# Fitting a minibinder to the loops of NosL

The surface this binder covers is made mostly of loops, where methionines and aromatic side chains lie among glycines and exposed backbone. It belongs to NosL, a bacterial nitrous oxide reductase accessory protein. The binder is a helical miniprotein of 92 residues. None of these designs has been made or tested, so all structures and binding effects are predictions.

Target sequence: MKTTPSRRVILAWLAPAAFLLAAGSGTAQAVKPGAKDKCPVCGMFVAGYPAFLAEIRFQDGFRAYFDGPKDMFRYCFEPEKYHPGRKTGDIASVHVTDYYSLEMIDGRQAFYISGSDVLGPMGNELVPVGRKDQARTFLDDHKGKSLLKFNEITLEIVNHLD

Starting binder: MTREELRREIARFIEEFASGRGRDYREELREFYRFVRENADDEEAQTFYLLFFLAVQARQRRNPAALETLKQAFREELRRFEREERRRRRRQ

Predicted starting complex, target first:
Amino acid sequence: MKTTPSRRVILAWLAPAAFLLAAGSGTAQAVKPGAKDKCPVCGMFVAGYPAFLAEIRFQDGFRAYFDGPKDMFRYCFEPEKYHPGRKTGDIASVHVTDYYSLEMIDGRQAFYISGSDVLGPMGNELVPVGRKDQARTFLDDHKGKSLLKFNEITLEIVNHLD
Amino acid sequence: MTREELRREIARFIEEFASGRGRDYREELREFYRFVRENADDEEAQTFYLLFFLAVQARQRRNPAALETLKQAFREELRRFEREERRRRRRQ
């Protein structure tokens, strides 16, 4: 077989997927993890999942990236567990990827839907939506169970997603 | 577990999930994730996570043609891996 169709098929299939995965991170926010940046909670490379990208920036400029809000929240409650010396009080900003626009938005101002039929790379997820009217639409369209504000999310809620 | 056995089990997980056979997909995702974390090297696990996520996306879009294409891509990738493993073992 002269050129194995499997390599061309894999490359062609992966190229569209790579394009889709990169589109959510590239244009509006200038927030871009490197190809080898890992979620400190689950160890997955985050660059392949731009539609679920979440970021925590510390006051000293250090950034942690996540493949979804679920692990970002888990980290927020206990950052020292994953990065010794890091404390919740040293967090400067939290950003998540809006479901509809695919733009990075302020995670403290976003709405989060739990229990929906939309799965992230780690399964069940907290799906962030920046506008409340769109969050209500998402809740209905995707059979969400709860619409939560940032401050209403607890470690218990996050653990029940697993 | 050998690397060939691992890749075969990964392909089976992905094919069964992509088939949409009506199992509780949340439980299948949890089992897949645990299996990969327990058995794969870090770099290899990253590939498996991405491939499984593509199967999740194809299933969520309810596109049977895309699901079949994905299953074929996994089968071809597995065959390529098995050929490369045989060559590597002969060099050792």

Each design is compared with its parent, the best binder up to that point.

## Helix 3 and its neighbors on the target

Binder Q60, in helix 3, hydrogen-bonds to the backbone of target D117. What does Q60Y do to binding?

It impairs predicted binding, so the parent stays. The variant has no reliable placement on the target. A rigid tyrosine ring probably cannot present a polar group where the flexible glutamine does.

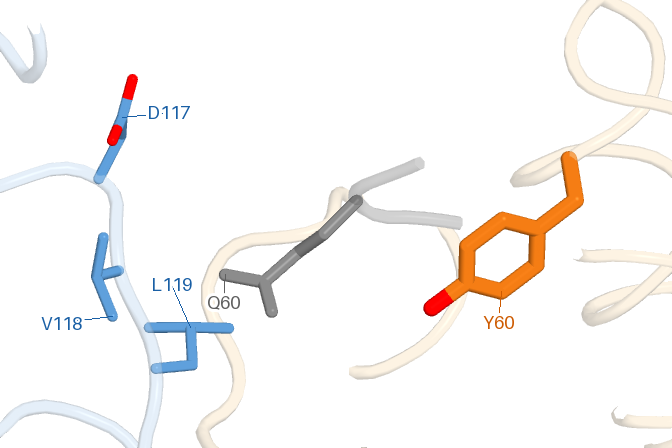
Q60Y overlaid on the parent's pose, with the old side chain gray, the new one orange, and target D117, V118 and L119 blue. The close-ups each come from a single predicted structure, whose polar contacts are dashed; the discussion ignores those that don't recur across predictions.

Phenylalanine offers a wholly nonpolar ring in place of the same glutamine and its bond to target D117. Does Q60F help or hurt?

It hurts in the prediction, and again the binding geometry is uncertain. Both aromatic replacements fall short, which suggests that this spot prefers a slender hydrogen-bonding side chain. Q60 stays.

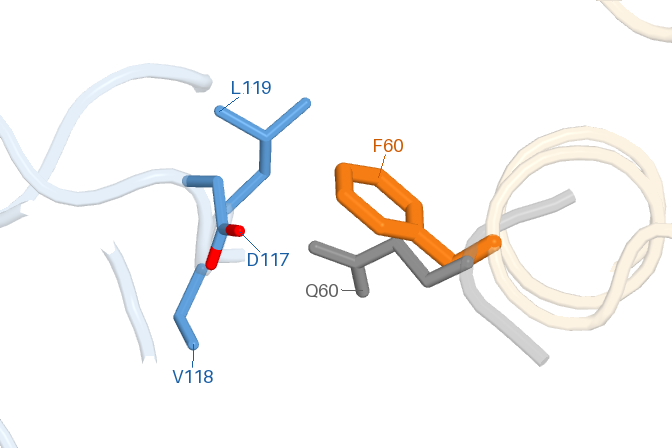
Q60F overlaid on the parent's pose, beside target D117, V118 and L119.

Binder L54, also in helix 3, only grazes target W13 and L14. Does the L54I design gain or lose affinity?

Neither; predicted affinity is about the same, and the parent is kept. No dependable pose emerges, but exchanging one hydrophobic isomer for another plausibly matters little at so marginal a contact.

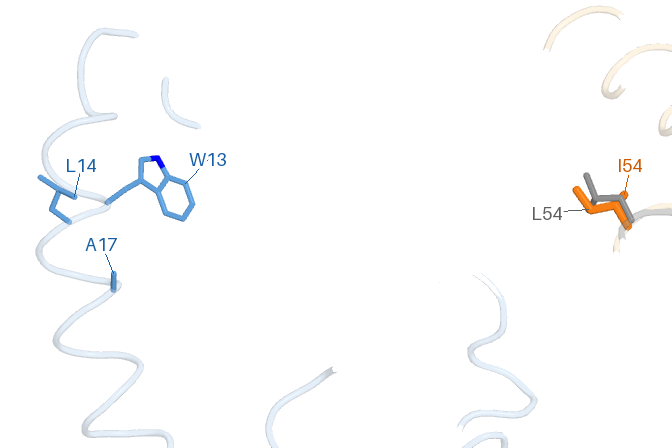
L54I near target W13, L14 and A17.

Binder Y49 rests against target M44 from helix 3. Does Y49T make the association less stable?

Yes, the modelled association is less stable, and tyrosine stays. The new contacts cannot be assigned with confidence. Aromatic rings pair well with methionine, and threonine is probably too short to cover that side chain.

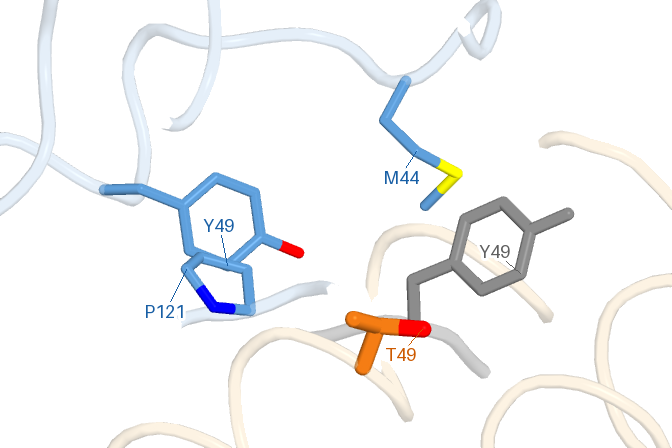
Binder replacement Y49T with target M44, Y49 and P121.

A polar amide can also take the place of binder L54 and its faint contact with target W13 and L14. What does L54Q do to binding?

It greatly enhances predicted binding, and this design becomes the parent. Q54 has no lasting contact with the target, but the binder shifts: its R26 now meets target L119, and its T69 leaves target W13. One reading is that leucine or isoleucine encourages a competing fit against the target's hydrophobic N-terminal stretch, whereas glutamine lets the binder settle onto the loops.

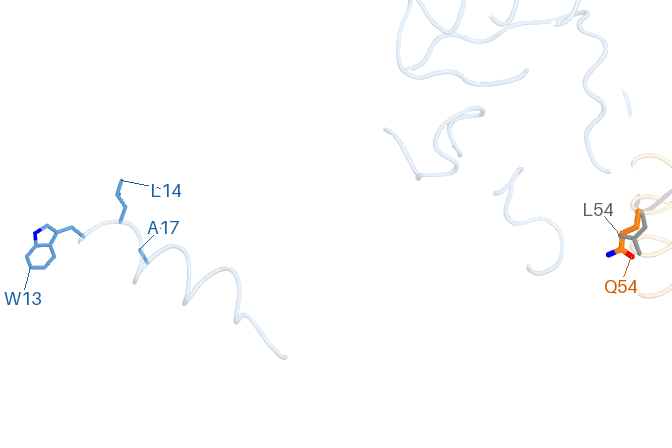
L54Q with target W13, L14 and A17.

## Around the target loop from L119 to N124

In the new parent, Y33 of helix 2 lies against target M44 and M122 and hydrogen-bonds to the backbone of target P121. Does Y33F help or hurt?

It hurts predicted binding badly and is dropped. The design has no trustworthy pose. Because only the hydroxyl is removed, its bond to the target backbone is likely an important anchor.

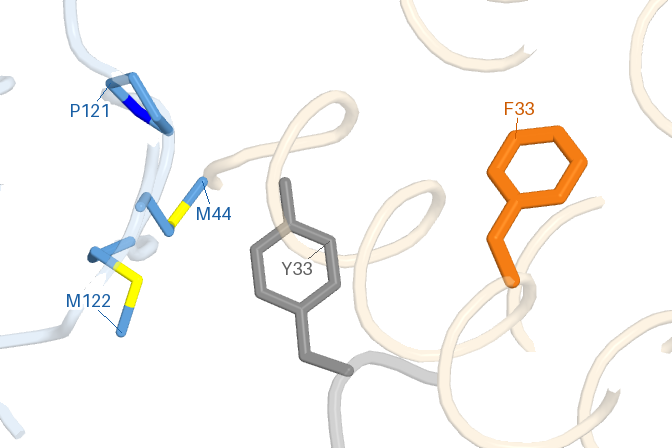
Y33F overlaid on the parent's pose, with target M44, P121 and M122.

Binder R26, in helix 2, touches target L119 and N124 and hydrogen-bonds to the latter. Binder D42, in helix 3, forms a salt bridge with target K38. Does a design with R26H and D42I gain or lose affinity?

It loses a great deal of predicted affinity, and neither replacement is kept. H26 preserves the arginine's contacts, while I42 trades the salt bridge for packing against target G43 and M44. The binder moves, bringing its L29 onto target L119 and breaking the bond from its Y33 to target P121. The lost charge pair is a plausible cause, though the two replacements cannot be judged separately.

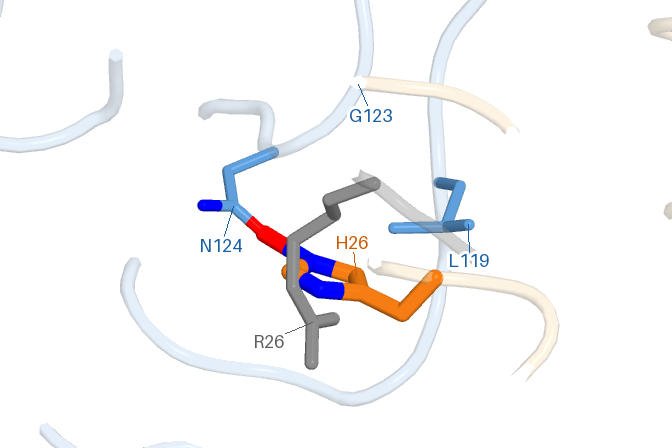
R26H with target L119, G123 and N124.

Binder F53, in helix 3, nestles among target Y49, F52, G120 and P121. Does F53M make the association less stable?

Yes, the computed association is far less stable, so F53 stays. No clear binding mode remains. Methionine is hydrophobic, but it probably cannot reproduce the broad, flat face that phenylalanine presents to aromatic rings and proline.

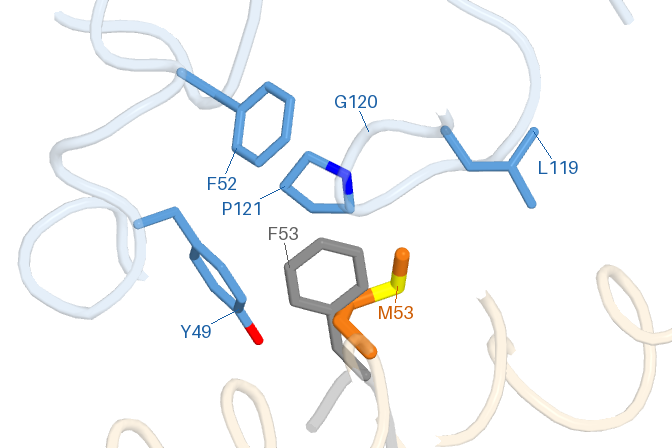
F53M among target Y49, F52, L119, G120 and P121.

Binder R26 still lies along target L119 and N124, with a hydrogen bond to N124. What does R26L do to binding?

It enhances predicted binding and joins L54Q in the parent. L26 contacts target L119 and G123, and binder L29 also reaches L119. Binder Y33 switches its hydrogen bond from the backbone of target P121 to that of target C42, while binder Y49 takes up the bond to P121. A compact nonpolar side chain seems to suit this leucine and glycine surface, and may let both tyrosines find backbone partners.

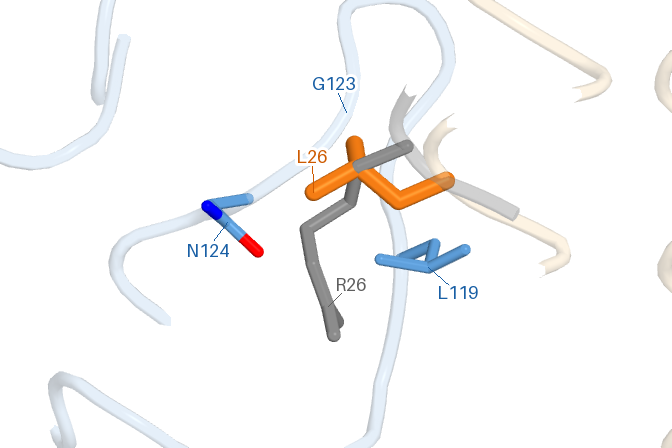
R26L with target L119, G123 and N124.

Histidine puts a different ring where binder F53 meets target Y49, F52, G120 and P121. Does F53H help or hurt?

It hurts severely in the prediction, and the parent stands. The variant cannot be placed reliably. A ring alone appears insufficient, since histidine is smaller and more polar than phenylalanine and costs more to withdraw from water.

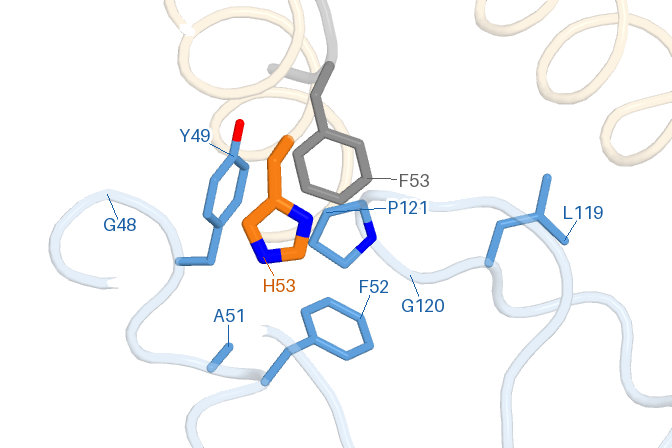
F53H with target residues including Y49, F52, G120 and P121.

Binder Y25, in helix 2, only brushes target L119 in this parent. Does the Y25E design gain or lose affinity?

Neither; expected affinity is roughly conserved, and the replacement is not carried forward. E25 makes the same glancing contact. Binder R30 gains a hydrogen bond to the backbone of target L161, while binder L29 leaves target L119. Tolerance of such different chemistry suggests that position 25 contributes little.

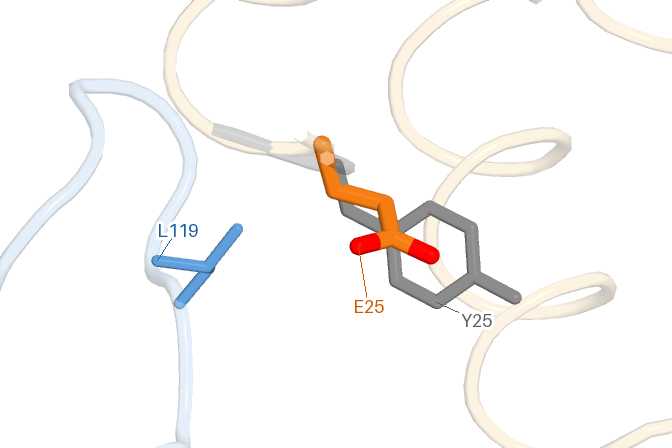
Y25E beside target L119.

Threonine brings a short, branched side chain to the site of binder F53, between target Y49 and F52 and target G120 and P121. Does F53T make the association less stable?

Yes, predicted stability falls sharply, and phenylalanine remains. The pose is unresolved, but threonine would probably leave much of the space empty and put a hydroxyl in nonpolar surroundings.

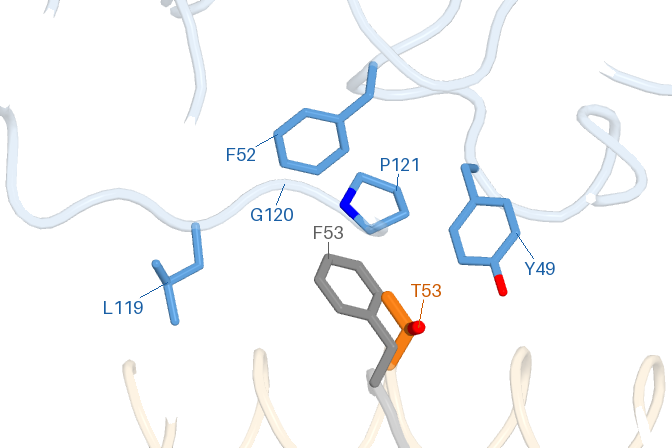
F53T overlaid on the parent's pose, with target Y49, F52, L119, G120 and P121.

Binder Y33 now bonds to the backbone of target C42 while resting on target M44 and M122. What does Y33L do to binding?

It strongly impairs modelled binding and is set aside. The binder changes position, and L33 has no consistent partner on the target. Like phenylalanine, leucine is hydrophobic but has no hydroxyl, which supports the idea that this position needs a hydrogen bond as well as packing.

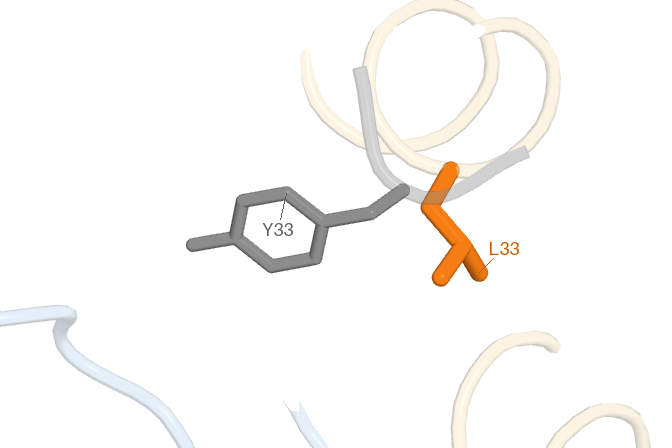
Y33L with the parent laid onto the variant's pose and no target residues drawn.

## Across both target loops, from M44 to G123

Binder R30, in helix 2, skims target N124, L161 and D162. Binder L50, in helix 3, sits against target G48 and Y49. Do R30Q and L50V together help or hurt?

They hurt predicted binding, and the parent is unchanged. Q30 makes no persistent target contact, while V50 keeps the leucine's partners. Target L119 gains contact with binder Q60 and loses it with binder L29. Both new side chains are shorter, so reduced reach at either could be responsible.

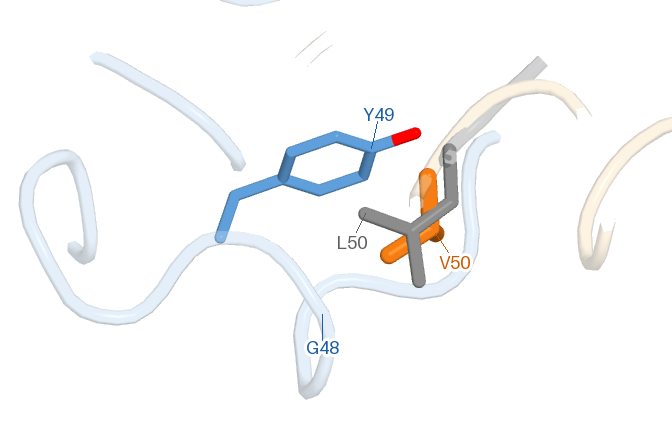
L50V with target G48 and Y49.

Binder L29 leans on target L119 from helix 2. Does the L29M design gain or lose affinity?

It is predicted to lose a great deal, so leucine stays. M29 touches target G123 instead, and binder Q60 meets target L119. Binder Y33 moves its bond from target C42 back to P121, and binder Y49 loses its own bond to that proline. The longer methionine may disturb the fit that lets both tyrosines bond at once.

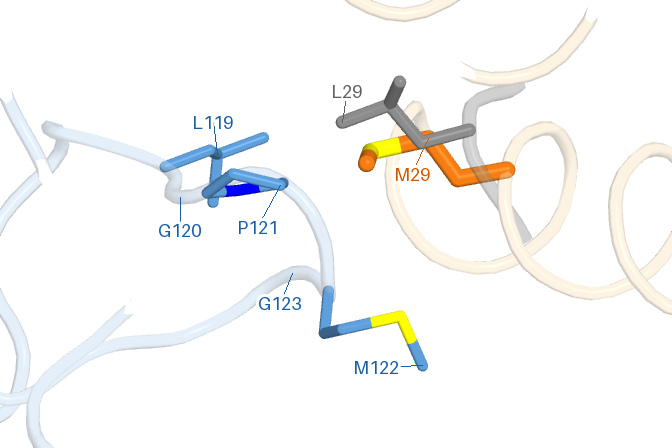
L29M beside the target loop from L119 to G123.

Binder E43, in helix 3, forms a salt bridge with target K36 and touches target F45. Binder Y49 covers target M44 and bonds to the backbone of target P121. Do E43W and Y49L make the association less stable?

Yes, the modelled association is much less stable, and both are discarded. No convincing pose is found. The pair removes a charge and a hydrogen-bonding ring. The earlier Y49T result makes the tyrosine a reasonable suspect, but either replacement could contribute.

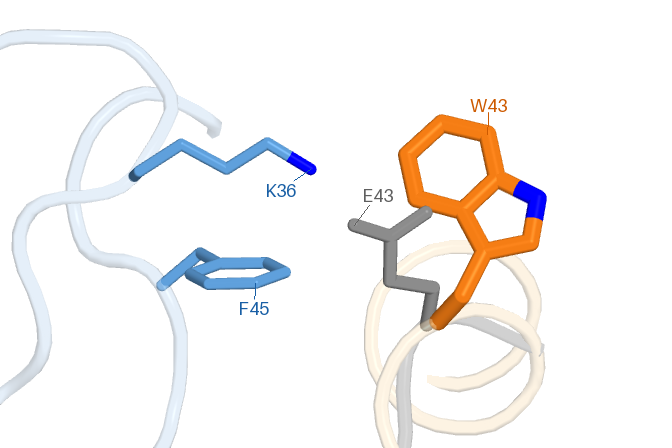
E43W overlaid on the parent's pose, with target K36 and F45.

Binder Q46, in helix 3, bonds to the backbone of target G43 and F45 and lies against target M44 and F45. Binder A66, in helix 4, has no regular target contact. What do Q46N and A66R do to binding?

They enhance predicted binding, and both enter the parent. N46 keeps the packing and the bond to target F45, though not the bond to G43, and R66 finds no stable target partner. Binder R37 now meets target G43 and M44, and binder D42 meets target F45. The shorter amide may let the helices approach this loop more closely, but an indirect effect of R66 cannot be excluded.

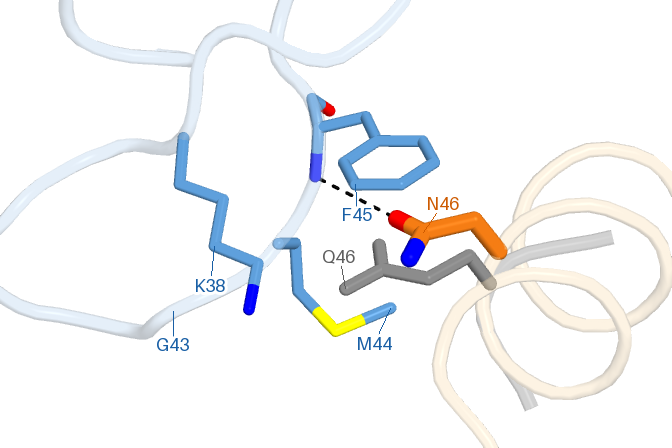
Q46N with target K38, G43, M44 and F45.

In this parent, binder F53 contacts target Y49, F52, L119, G120 and P121. Does F53V help or hurt?

It hurts computed binding greatly and is not kept. As with methionine, histidine and threonine, the binder's placement becomes uncertain. Valine is nonpolar but probably too small to bridge the two loops.

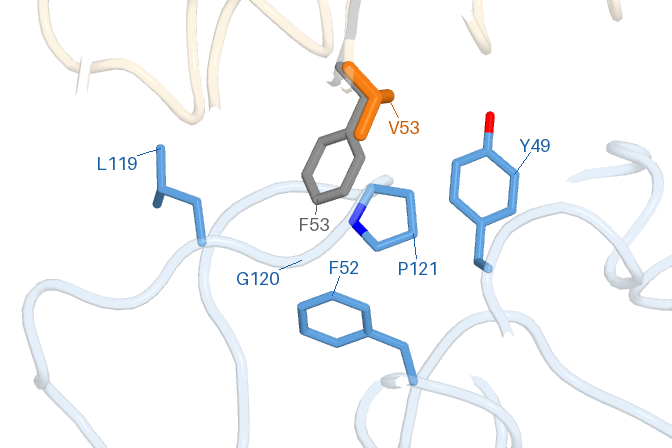
F53V overlaid on the parent's pose, with target Y49, F52, L119, G120 and P121.

## The whole interface

The best design carries R26L, Q46N, L54Q and A66R. It is predicted to bind far better than the starting binder, and its interface is modelled with confidence.

Final binder: MTREELRREIARFIEEFASGRGRDYLEELREFYRFVRENADDEEANTFYLLFFQAVQARQRRNPARLETLKQAFREELRRFEREERRRRRRQ

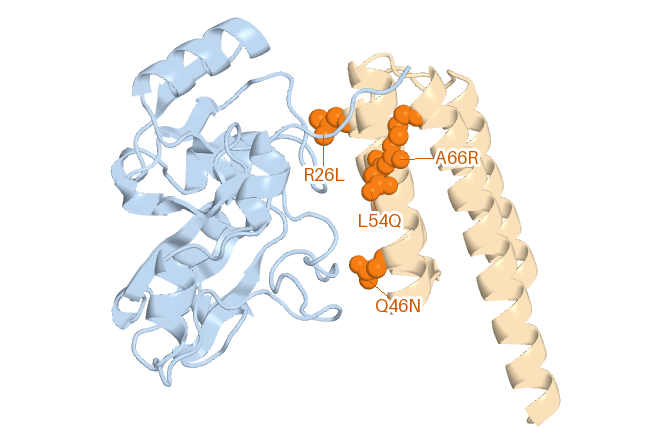
The final complex, with the target pale blue, the binder pale orange and the side chains that differ from the start as orange spheres.

The predictions favor an aromatic center on the binder. F53 spans the target's Y49 and F52 and its loop from L119 to P121. Binder Y33 and Y49 cover target M44 and M122 while bonding to the backbone of target C42 and P121, respectively.

Around that center, they favor leucines at binder positions 26 and 29, glutamine at 60 to reach the backbone of target D117, and glutamine over leucine or isoleucine at 54. Binder N46, bonded to target F45, is supported only together with R66. Binder D42, paired with target K38, also looks worth keeping, as do binder R30, E43 and L50, although the evidence for each comes from a double replacement. Binder position 25 appears more permissive.

The predictions argue against smaller or more flexible side chains at binder position 53, losing the hydroxyl at 33, shrinking the tyrosine at 49, methionine at 29, and aromatic rings at 60.